Nanobody mutants against a DUF488 family protein from Cryosericum

The target is a DUF488 family protein from Cryosericum.

Target sequence: MPKPIQAKRVYEEYSPDDGTRVLVERLWPRGFTRERLHADSWLREIAPTAELRTWYAHDVAKWPEFVTRYTAQFDTQPDLVESLLQIARHGPLTLLYAAKDTEHNSALVLLNYLKGQLKAR

Starting nanobody, the binder, numbered straight along the chain: DVQLQASGGGSVQAGGSLRLSCVASQNSFNVPVMGWYRQVPGSQRERVALINLRYAAYAGSVEGRFTISRDNAKNSIYLQMNNLKPEDSAVYYCRALGVGDYWGQGTQVTVSS

Backbone model:
Amino acid sequence: MPKPIQAKRVYEEYSPDDGTRVLVERLWPRGFTRERLHADSWLREIAPTAELRTWYAHDVAKWPEFVTRYTAQFDTQPDLVESLLQIARHGPLTLLYAAKDTEHNSALVLLNYLKGQLKAR
Amino acid sequence: DVQLQASGGGSVQAGGSLRLSCVASQNSFNVPVMGWYRQVPGSQRERVALINLRYAAYAGSVEGRFTISRDNAKNSIYLQMNNLKPEDSAVYYCRALGVGDYWGQGTQVTVSS
Repeated sequence: MPKPIQAKRVYEEYSPDDGTRVLVERLWPRGFTRERLHADSWLREIAPTAELRTWYAHDVAKWPEFVTRYTAQFDTQPDLVESLLQIARHGPLTLLYAAKDTEHNSALVLLNYLKGQLKAR
Repeated sequence: DVQLQASGGGSVQAGGSLRLSCVASQNSFNVPVMGWYRQVPGSQRERVALINLRYAAYAGSVEGRFTISRDNAKNSIYLQMNNLKPEDSAVYYCRALGVGDYWGQGTQVTVSS
């Protein structure tokens, strides 16, 4: 059985079933201590680049192009992607994000990318 | 800023072993991903092994022969290389990535038949 992969906002309650919890934001979430966040790892560089983030500026009309550009970023970062895939192959993986928009956020783009890579075995 | 110092290279006969070390400079973060890469002249640098805070991954050509390990207290990773083959001859580089992207200067491994 494939291990579950999910995305959770940092404000959602911790669960032992989350498995390995990886923060995928460029900036540390405001007001969080390491204890409160419960992140096993901070993979800052997998987050959208500063240029991509500034260009997007939370403009949902740009969402399809954002998905394209952010996905292209992963092709330049095969070793970071592989590190996340190794976690997912061995147990549950939870991607932690802070964005308010739960439908149009970078963690979901990464989540879908990882799921696709696991299926392509 | 992370500075990486790799060591432990040398010359061995085929079938032999070497242990590489990579020490991160003081003031290092908990680096989420570290790894070993190698390069022969005229080729691109290739990944040999990666380690995050929990799991390791290996290139197929070295699986079962090489072991990456990590000592966070010493800001170090290691590569134990067993049953070395002439094909393993290369300059070996350590890398730290995930919060920045940093390379060490490399250490030469030479395996003679």

The structures and the binding effects described here all come from computer prediction, and none of them has been measured.

Q: Tyr55 sits in the binder's CDR2, and the working design is for now the starting nanobody. Would Y55T help or hurt the interaction with the target?

A: Hurt, according to the prediction, by a plain margin. In the working design, Tyr55 packs against Gln86, Ile87 and His90 of the target. Thr55 still reaches Gln86 and His90 but loses Ile87, while Leu53 nearby picks up a contact with Asp40. A likely reason is that threonine, smaller than tyrosine and without its ring, covers less of this patch. The working design keeps its tyrosine.

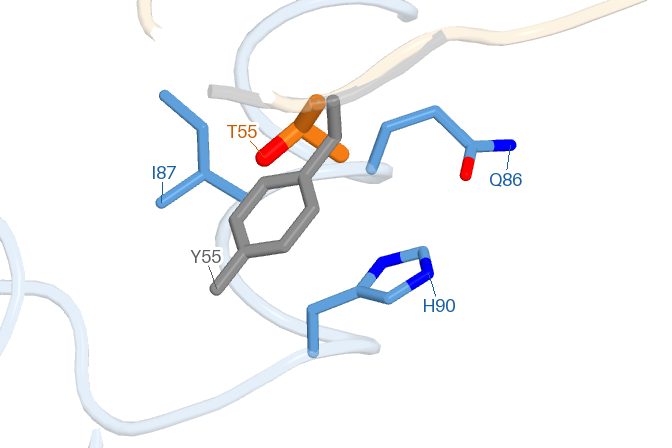
Y55T in close-up, with the old side chain in gray, the new one in orange and target residues Gln86, Ile87 and His90 in blue. Dashes in these pictures mark polar contacts in a single prediction; the discussion ignores those that don't recur across predictions.

Q: Stay at the same CDR2 position. Tag the Y55V mutant with one of: better, worse, tie.

A: Tie, as predicted. Val55 is also small, yet it keeps packing on Gln86, Ile87 and His90. Perhaps its wholly nonpolar side chain makes up for some of the lost size. The surroundings shift as well: the binder's Phe29 gains contacts with Trp28, Arg34 and Ser41, while Asn52 loses its hydrogen bonds to Ser83 and Arg54 loses its salt bridge with Asp40. A tie is not a gain, so Tyr55 stays.

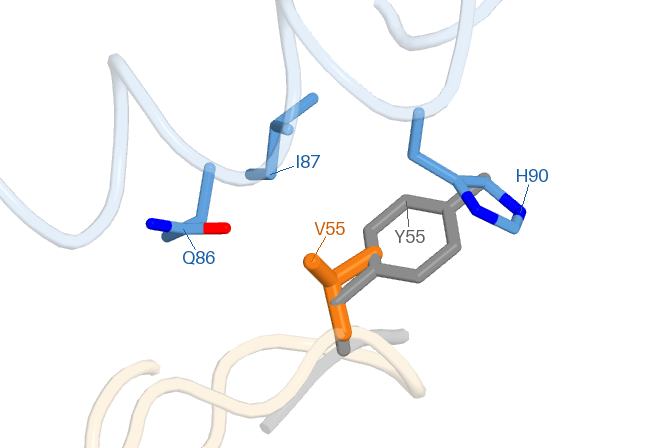
Y55V in close-up, with target residues Gln86, Ile87 and His90.

Q: Now two replacements at once, one in CDR1 and one in CDR3. Suppose P32S + V99G were present. Would this binder become a poorer binder of the target?

A: Yes, a much poorer one by prediction. Pro32 packs on Trp42 and Leu43 of the target, and Val99 packs on Arg44. Ser32 keeps Leu43 and makes a hydrogen bond to the backbone of Trp42, and the backbone of Gly99 makes one to Glu45. So hydrogen bonds are gained, and still the mutant falls far behind. Elsewhere, Leu50 loses Glu82, Arg54 loses its salt bridge with Asp40, and Gly98 loses its backbone bond with Arg44. One possible reading is that the new polar contacts don't repay the lost nonpolar bulk, but the pair can't tell us which replacement matters more. Neither is carried forward.

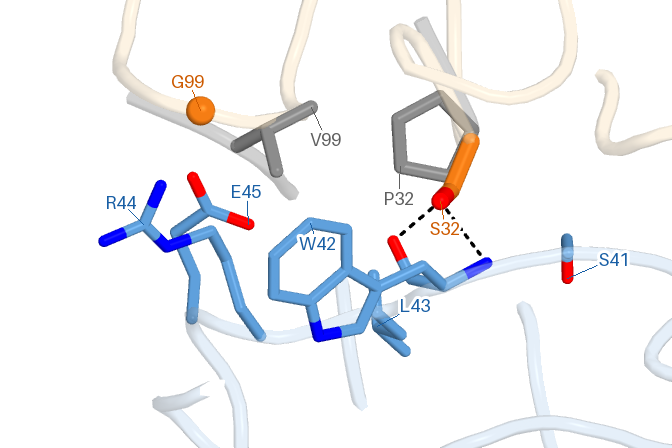
P32S and V99G in close-up, with target residues Ser41, Trp42, Leu43, Arg44 and Glu45.

Q: Two arginines go into CDR2 together. Would L50R + Y55R help or hurt the interaction with the target?

A: Hurt, and the predicted loss is large. In the working design, Leu50 packs on Asp79 and Glu82, and Tyr55 on Gln86, Ile87 and His90. With both arginines in place, the model settles on no reliable placement, so there are no new contacts to read. Notice the puzzle: Asp79 and Glu82 are acidic, and positive charge might have been expected to suit them. Here opposite charge is evidently not enough. Which arginine does the harm is still open, and the working design is unchanged.

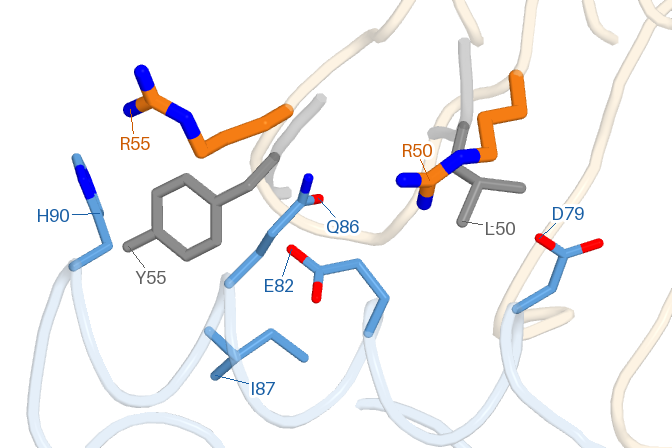
L50R and Y55R in close-up, with target residues Asp79, Glu82, Gln86, Ile87 and His90.

Q: Move to CDR3. Tag the L97N + G100V mutant with one of: better, worse, tie.

A: Worse, and by a wide predicted margin. Leu97 packs on the target's Leu80, one nonpolar side chain against another, and the backbone of Gly100 hydrogen-bonds to Glu45. The mutant gives no dependable pose, so we can't see what replaces these contacts. Asparagine is polar where leucine met leucine, and valine adds bulk where there was no side chain; either could be at fault. Both replacements are dropped.

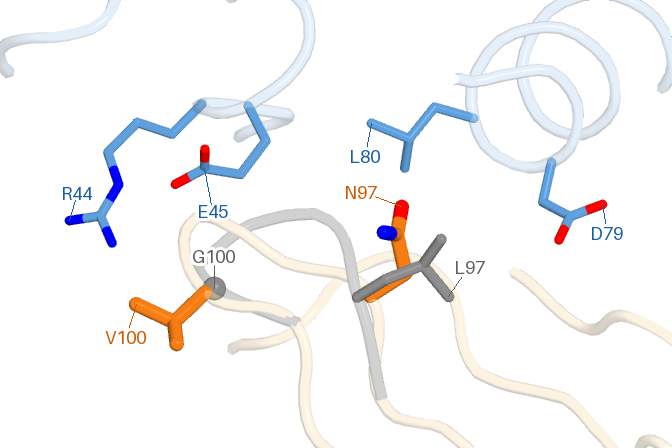
L97N and G100V in close-up, laid onto the earlier design's pose, with target residues Arg44, Glu45, Asp79 and Leu80.

Q: Position 97 again, with its CDR3 neighbor. Suppose L97V + G98W were present. Would this binder become a poorer binder of the target?

A: Yes, far poorer, the prediction says. Valine at 97 is still nonpolar, only smaller than leucine. Tryptophan at 98 is a bigger step, because Gly98 has no side chain and pairs its backbone with the backbones of Arg44 and Glu45. A large ring there may well disturb that pairing, though the model offers no trustworthy pose to confirm it, and the two replacements aren't separated. The working design keeps Leu97 and Gly98.

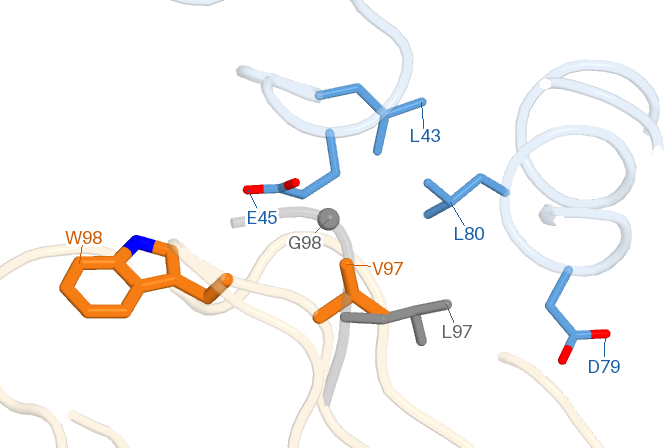
L97V and G98W in close-up, laid onto the earlier design's pose, with target residues Leu43, Glu45, Asp79 and Leu80.

Q: One replacement in CDR2, one in CDR3. Would Y55L + G98E help or hurt the interaction with the target?

A: Hurt, with a large predicted loss. Tyr55 gives up its ring for a smaller nonpolar chain, and Gly98 takes on a negative charge beside Glu45, which is also negative. That repulsion is a plausible cause, but once more the mutant's pose is too uncertain to read. Recall that Y55V came out level, so a nonpolar residue at 55 need not be costly. That makes G98E the likelier culprit, without proving it. Neither is kept.

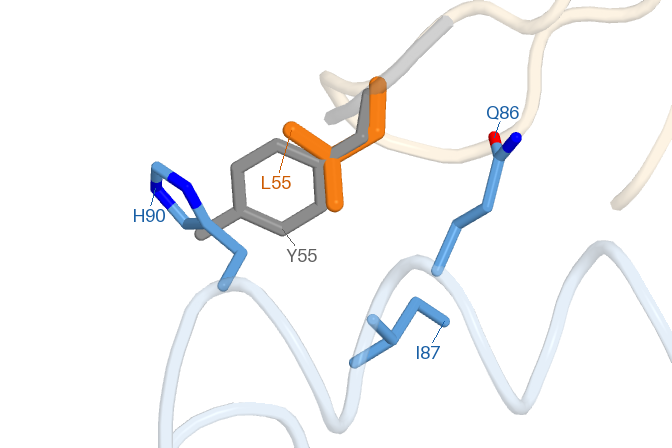
Y55L in close-up, with target residues Gln86, Ile87 and His90.

Q: Arginine returns to position 55, this time alone. Tag the Y55R mutant with one of: better, worse, tie.

A: Tie, in the prediction. Arg55 packs on Gln86 and His90 but not on Ile87. Phe29 gains Trp28, Arg34 and Ser41, while Pro32 loses Trp42, Val99 loses Arg44 and Gly100 loses its backbone bond to Glu45. So losing Ile87 doesn't by itself sink a mutant; arginine's long side chain may still cover enough of the patch. Look back, too, at the double arginine mutant. Since Y55R alone costs little, the heavy loss there points to L50R, or to the two together. The working design still carries Tyr55.

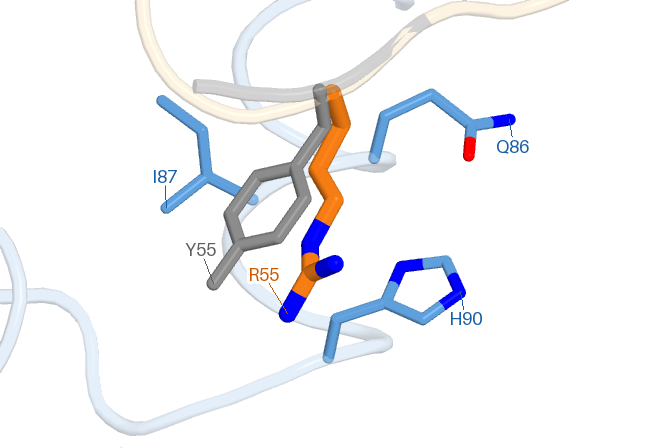
Y55R in close-up, with target residues Gln86, Ile87 and His90.

Q: Leu53 lies in CDR2. Suppose L53Q were present. Would this binder become a poorer binder of the target?

A: No, a better one, by a plain predicted margin. Leu53 packs on Ser41. Gln53 makes only marginal contact with Asp40 and Ser41, while Phe29 in CDR1 gains packing on Trp42. The contacts alone don't fully account for the gain, but a polar side chain plausibly sits more comfortably than leucine beside a serine and an aspartate. L53Q is carried forward, and the working design now has Gln53.

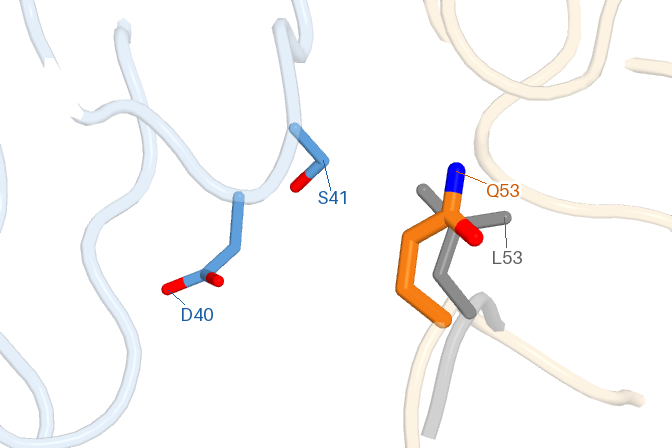
L53Q in close-up, with target residues Asp40 and Ser41.

Q: Val33 is in CDR1. Would V33W help or hurt the interaction with the target?

A: Hurt, and badly, by prediction. Val33 is a modest nonpolar side chain packing on Ser83. Tryptophan is far larger, and the model finds no convincing way to seat the mutant. The natural inference is that there isn't room for so much bulk at this spot. Val33 stays.

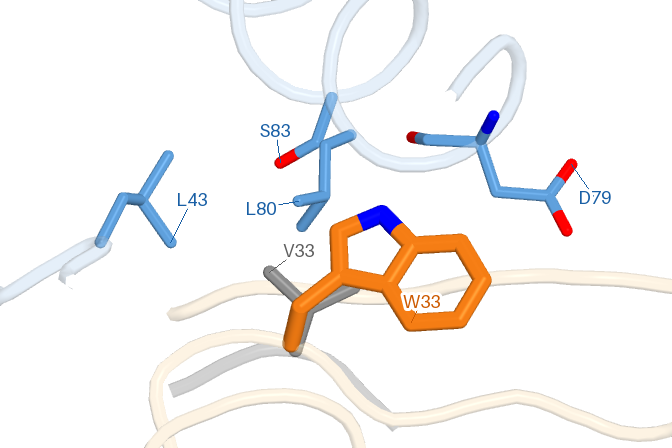
V33W in close-up, laid onto the earlier design's pose, with target residues Leu43, Asp79, Leu80 and Ser83.

Q: Back to position 50 in CDR2, with a single replacement. Tag the L50K mutant with one of: better, worse, tie.

A: Worse, with a large predicted loss. This time there is a pose to examine. Lys50 hydrogen-bonds to the backbone of Asp79 and packs on Glu82, which sounds attractive. But its neighbors lose ground: Val33 no longer packs on Ser83, Tyr37 no longer packs on Asp79, and Arg47 no longer packs on Glu82. It seems that a longer, charged chain unsettles what leucine leaves in place. The working design keeps Leu50.

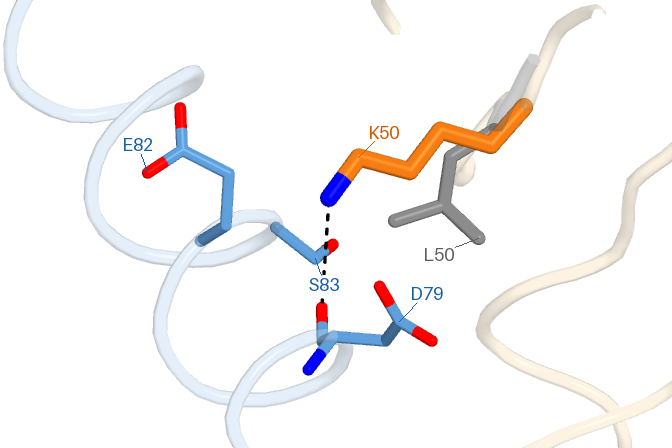
L50K in close-up, with target residues Asp79, Glu82 and Ser83.

Q: Pro32 of CDR1 comes up again, on its own. Suppose P32N were present. Would this binder become a poorer binder of the target?

A: Yes, a plainly poorer one, as modelled. In the working design Pro32 packs on Leu43. Asn32 keeps that contact and adds Ser41, and Phe29 gains Ala39 and Asp40. Counting contacts would therefore mislead us here, since they don't explain the loss. One possibility is that a polar side chain suits Leu43 less well than proline does. The proline stays.

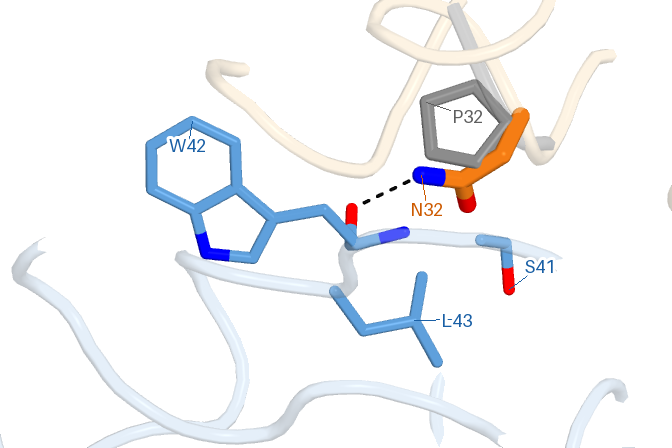
P32N in close-up, with target residues Ser41, Trp42 and Leu43.

Q: Gly100 of CDR3 gains a single methyl group. Would G100A help or hurt the interaction with the target?

A: Hurt, and the predicted loss is large for so small a change. Gly100 only grazes Arg44 and Glu45, and Ala100 has no steady contact at all. The greater damage is nearby: Arg95 loses its salt bridge with Asp79, and Gly98 loses its backbone bonds with Arg44 and Glu45. Phe29 gains Ala39, Asp40 and a backbone bond with Trp42, without rescuing the mutant. Presumably the loop needs the small size or the freedom of glycine here. Gly100 is kept.

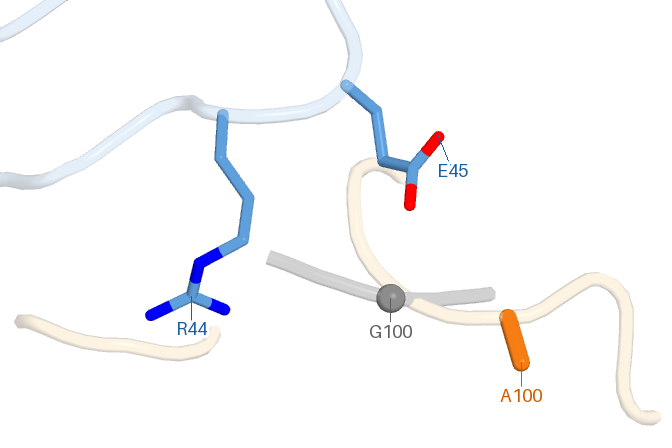
G100A in close-up, with target residues Arg44 and Glu45.

Q: Two adjacent CDR2 residues change together. Tag the Y55W + A56T mutant with one of: better, worse, tie.

A: Worse, by a plain predicted margin. Trp55 packs on the same three residues as Tyr55, namely Gln86, Ile87 and His90. Thr56 loses the faint touch that Ala56 has on Gln86. Around them, Asn52 loses Ile87 and Arg54 loses its hydrogen bond to Thr20. The larger ring may push the loop a little, but threonine could be responsible instead. The working design is unchanged.

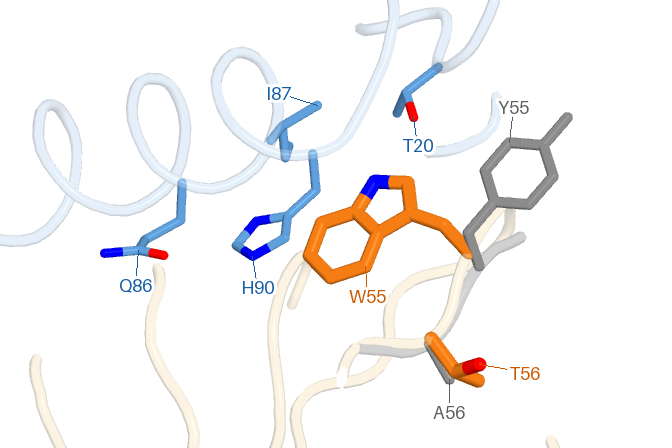
Y55W and A56T in close-up, the old binder laid onto the new pose, with target residues Thr20, Gln86, Ile87 and His90.

Q: One replacement in CDR1, one in CDR2. Suppose V31T + R54K were present. Would this binder become a poorer binder of the target?

A: No, a better one, by a plain margin in the prediction. Yet the contacts hardly move. Residue 31 has no steady contact with the target either before or after, and Lys54 keeps the hydrogen bond to Thr20 that Arg54 makes. Lysine also keeps the positive charge, which fits with nothing being lost at 54, but the source of the gain isn't visible, and the two replacements can't be told apart. Both are carried forward, joining L53Q in the working design.

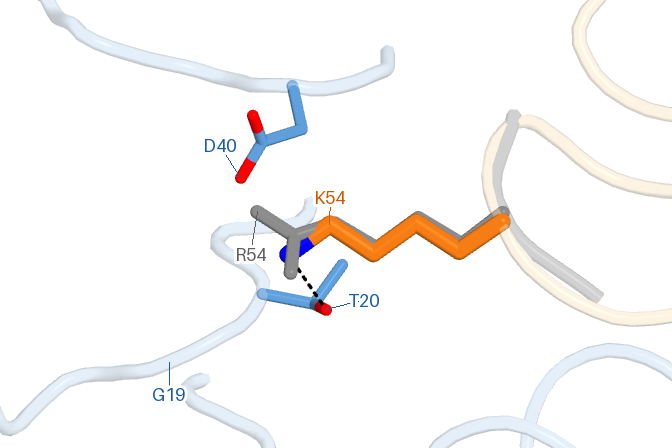
R54K in close-up, with target residues Gly19, Thr20 and Asp40.

Q: Ala56 of CDR2 is now replaced alone. Would A56P help or hurt the interaction with the target?

A: Neither, really; the prediction has it level. Ala56 barely meets Gln86, and Pro56 does the same. A position with so little contact probably has little to lose. Without a gain, the replacement is not adopted, and Ala56 remains.

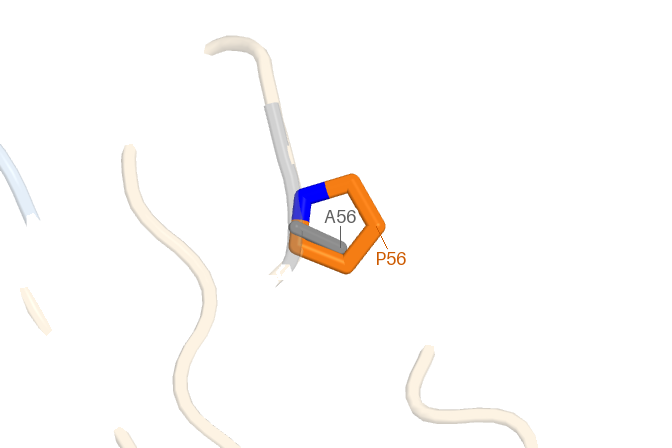
A56P in close-up, with no target residue close enough to be drawn.

Q: Position 50 receives an aromatic side chain. Tag the L50Y mutant with one of: better, worse, tie.

A: Worse, and much worse by prediction. Tyr50 hydrogen-bonds to the backbone of Glu82 and packs on Glu82 and Ser83, but leucine's packing on Asp79 is gone. Arg47 also loses its packing on Glu82, while Phe29 gains Ala39. As with lysine, a new hydrogen bond doesn't pay for the change. Both side chains are larger than leucine, so size is a reasonable suspect. Leu50 stays.

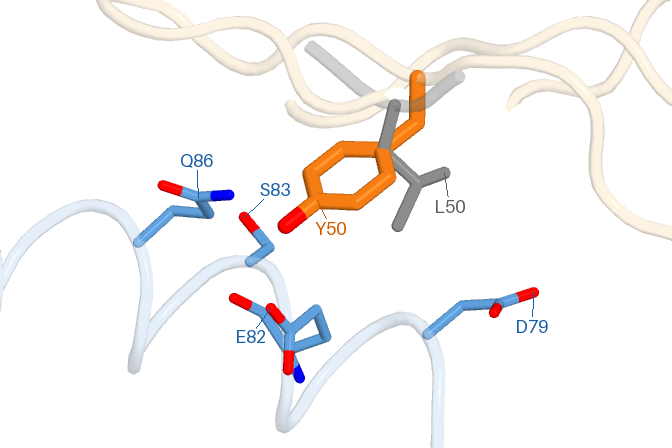
L50Y in close-up, with target residues Asp79, Glu82, Ser83 and Gln86.

Q: Gly100 in CDR3 is replaced by an acidic residue. Suppose G100D were present. Would this binder become a poorer binder of the target?

A: Yes, a far poorer one, the prediction says. Asp100 has no steady contact. Arg47 loses its packing on Asp79 and Glu82, and Gly98 loses its backbone bond with Arg44, while Phe29 gains Ala39, Asp40 and a backbone bond with Trp42. A negative charge near Glu45 may add to the trouble, but alanine carries no charge and failed here too, so charge can't be the whole story. The working design keeps its glycine.

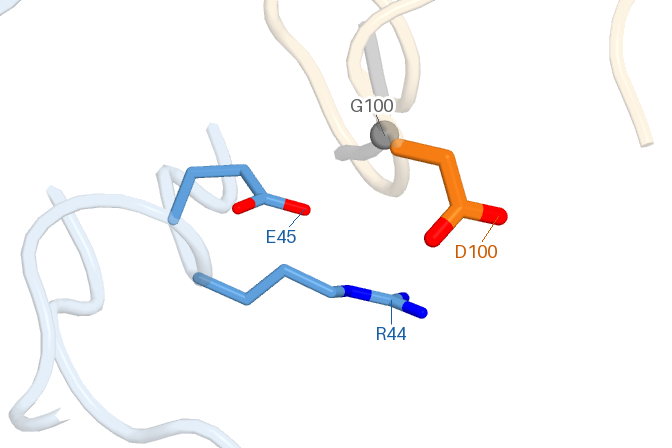
G100D in close-up, with target residues Arg44 and Glu45.

The best design overall is thus the starting nanobody with L53Q + V31T + R54K, and it is predicted to bind better than the start.

Final design: DVQLQASGGGSVQAGGSLRLSCVASQNSFNTPVMGWYRQVPGSQRERVALINQKYAAYAGSVEGRFTISRDNAKNSIYLQMNNLKPEDSAVYYCRALGVGDYWGQGTQVTVSS

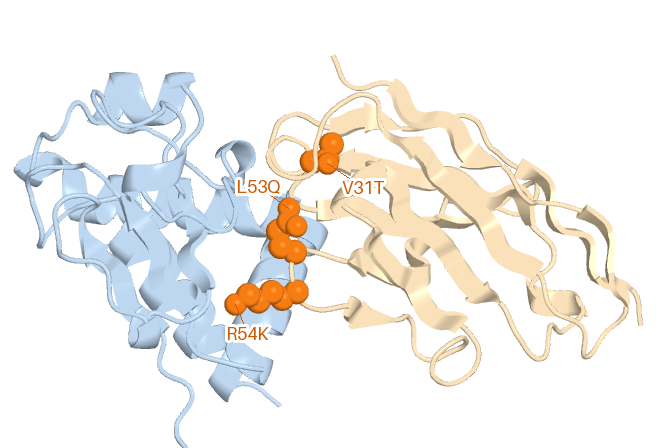
The whole final complex, with the target in pale blue, the binder in pale orange and the side chains that differ from the start as orange spheres.

What, then, does this target want from a binder? At its center is an acidic patch, Asp79 and Glu82. In the final model Arg47 and Arg95 form salt bridges with Asp79, and Tyr37 hydrogen-bonds to it. None of these three was replaced, so their importance is inferred from contacts alone. Between them, the predictions favor leucine at 50: lysine and tyrosine each cost a great deal, and arginine did so in company. More positive charge or an extra hydrogen bond is no substitute for a side chain that fits.

Beside that patch, the predictions favor a modest nonpolar residue at 33, where tryptophan fails, and proline at 32 over asparagine, with serine doubtful because it was only tried alongside V99G. Asn52 hydrogen-bonds to Ser83 in the final model, but was never tested.

In CDR3, glycine at 100 looks essential, since even alanine is costly. Glycine at 98 and leucine at 97 are probably worth keeping, though their replacements always came in pairs.

Position 55 is more forgiving. Tyrosine, valine and arginine come out level against Gln86, Ile87 and His90, while threonine is worse; leucine and tryptophan were tried only in company. Position 56 tolerates proline. Near Asp40 and Ser41, glutamine at 53 is favored over leucine, and lysine at 54 is acceptable together with threonine at 31. The general advice from these predictions is to leave the tightly fitted center and the CDR3 glycines alone, and to look for gains at the polar edge.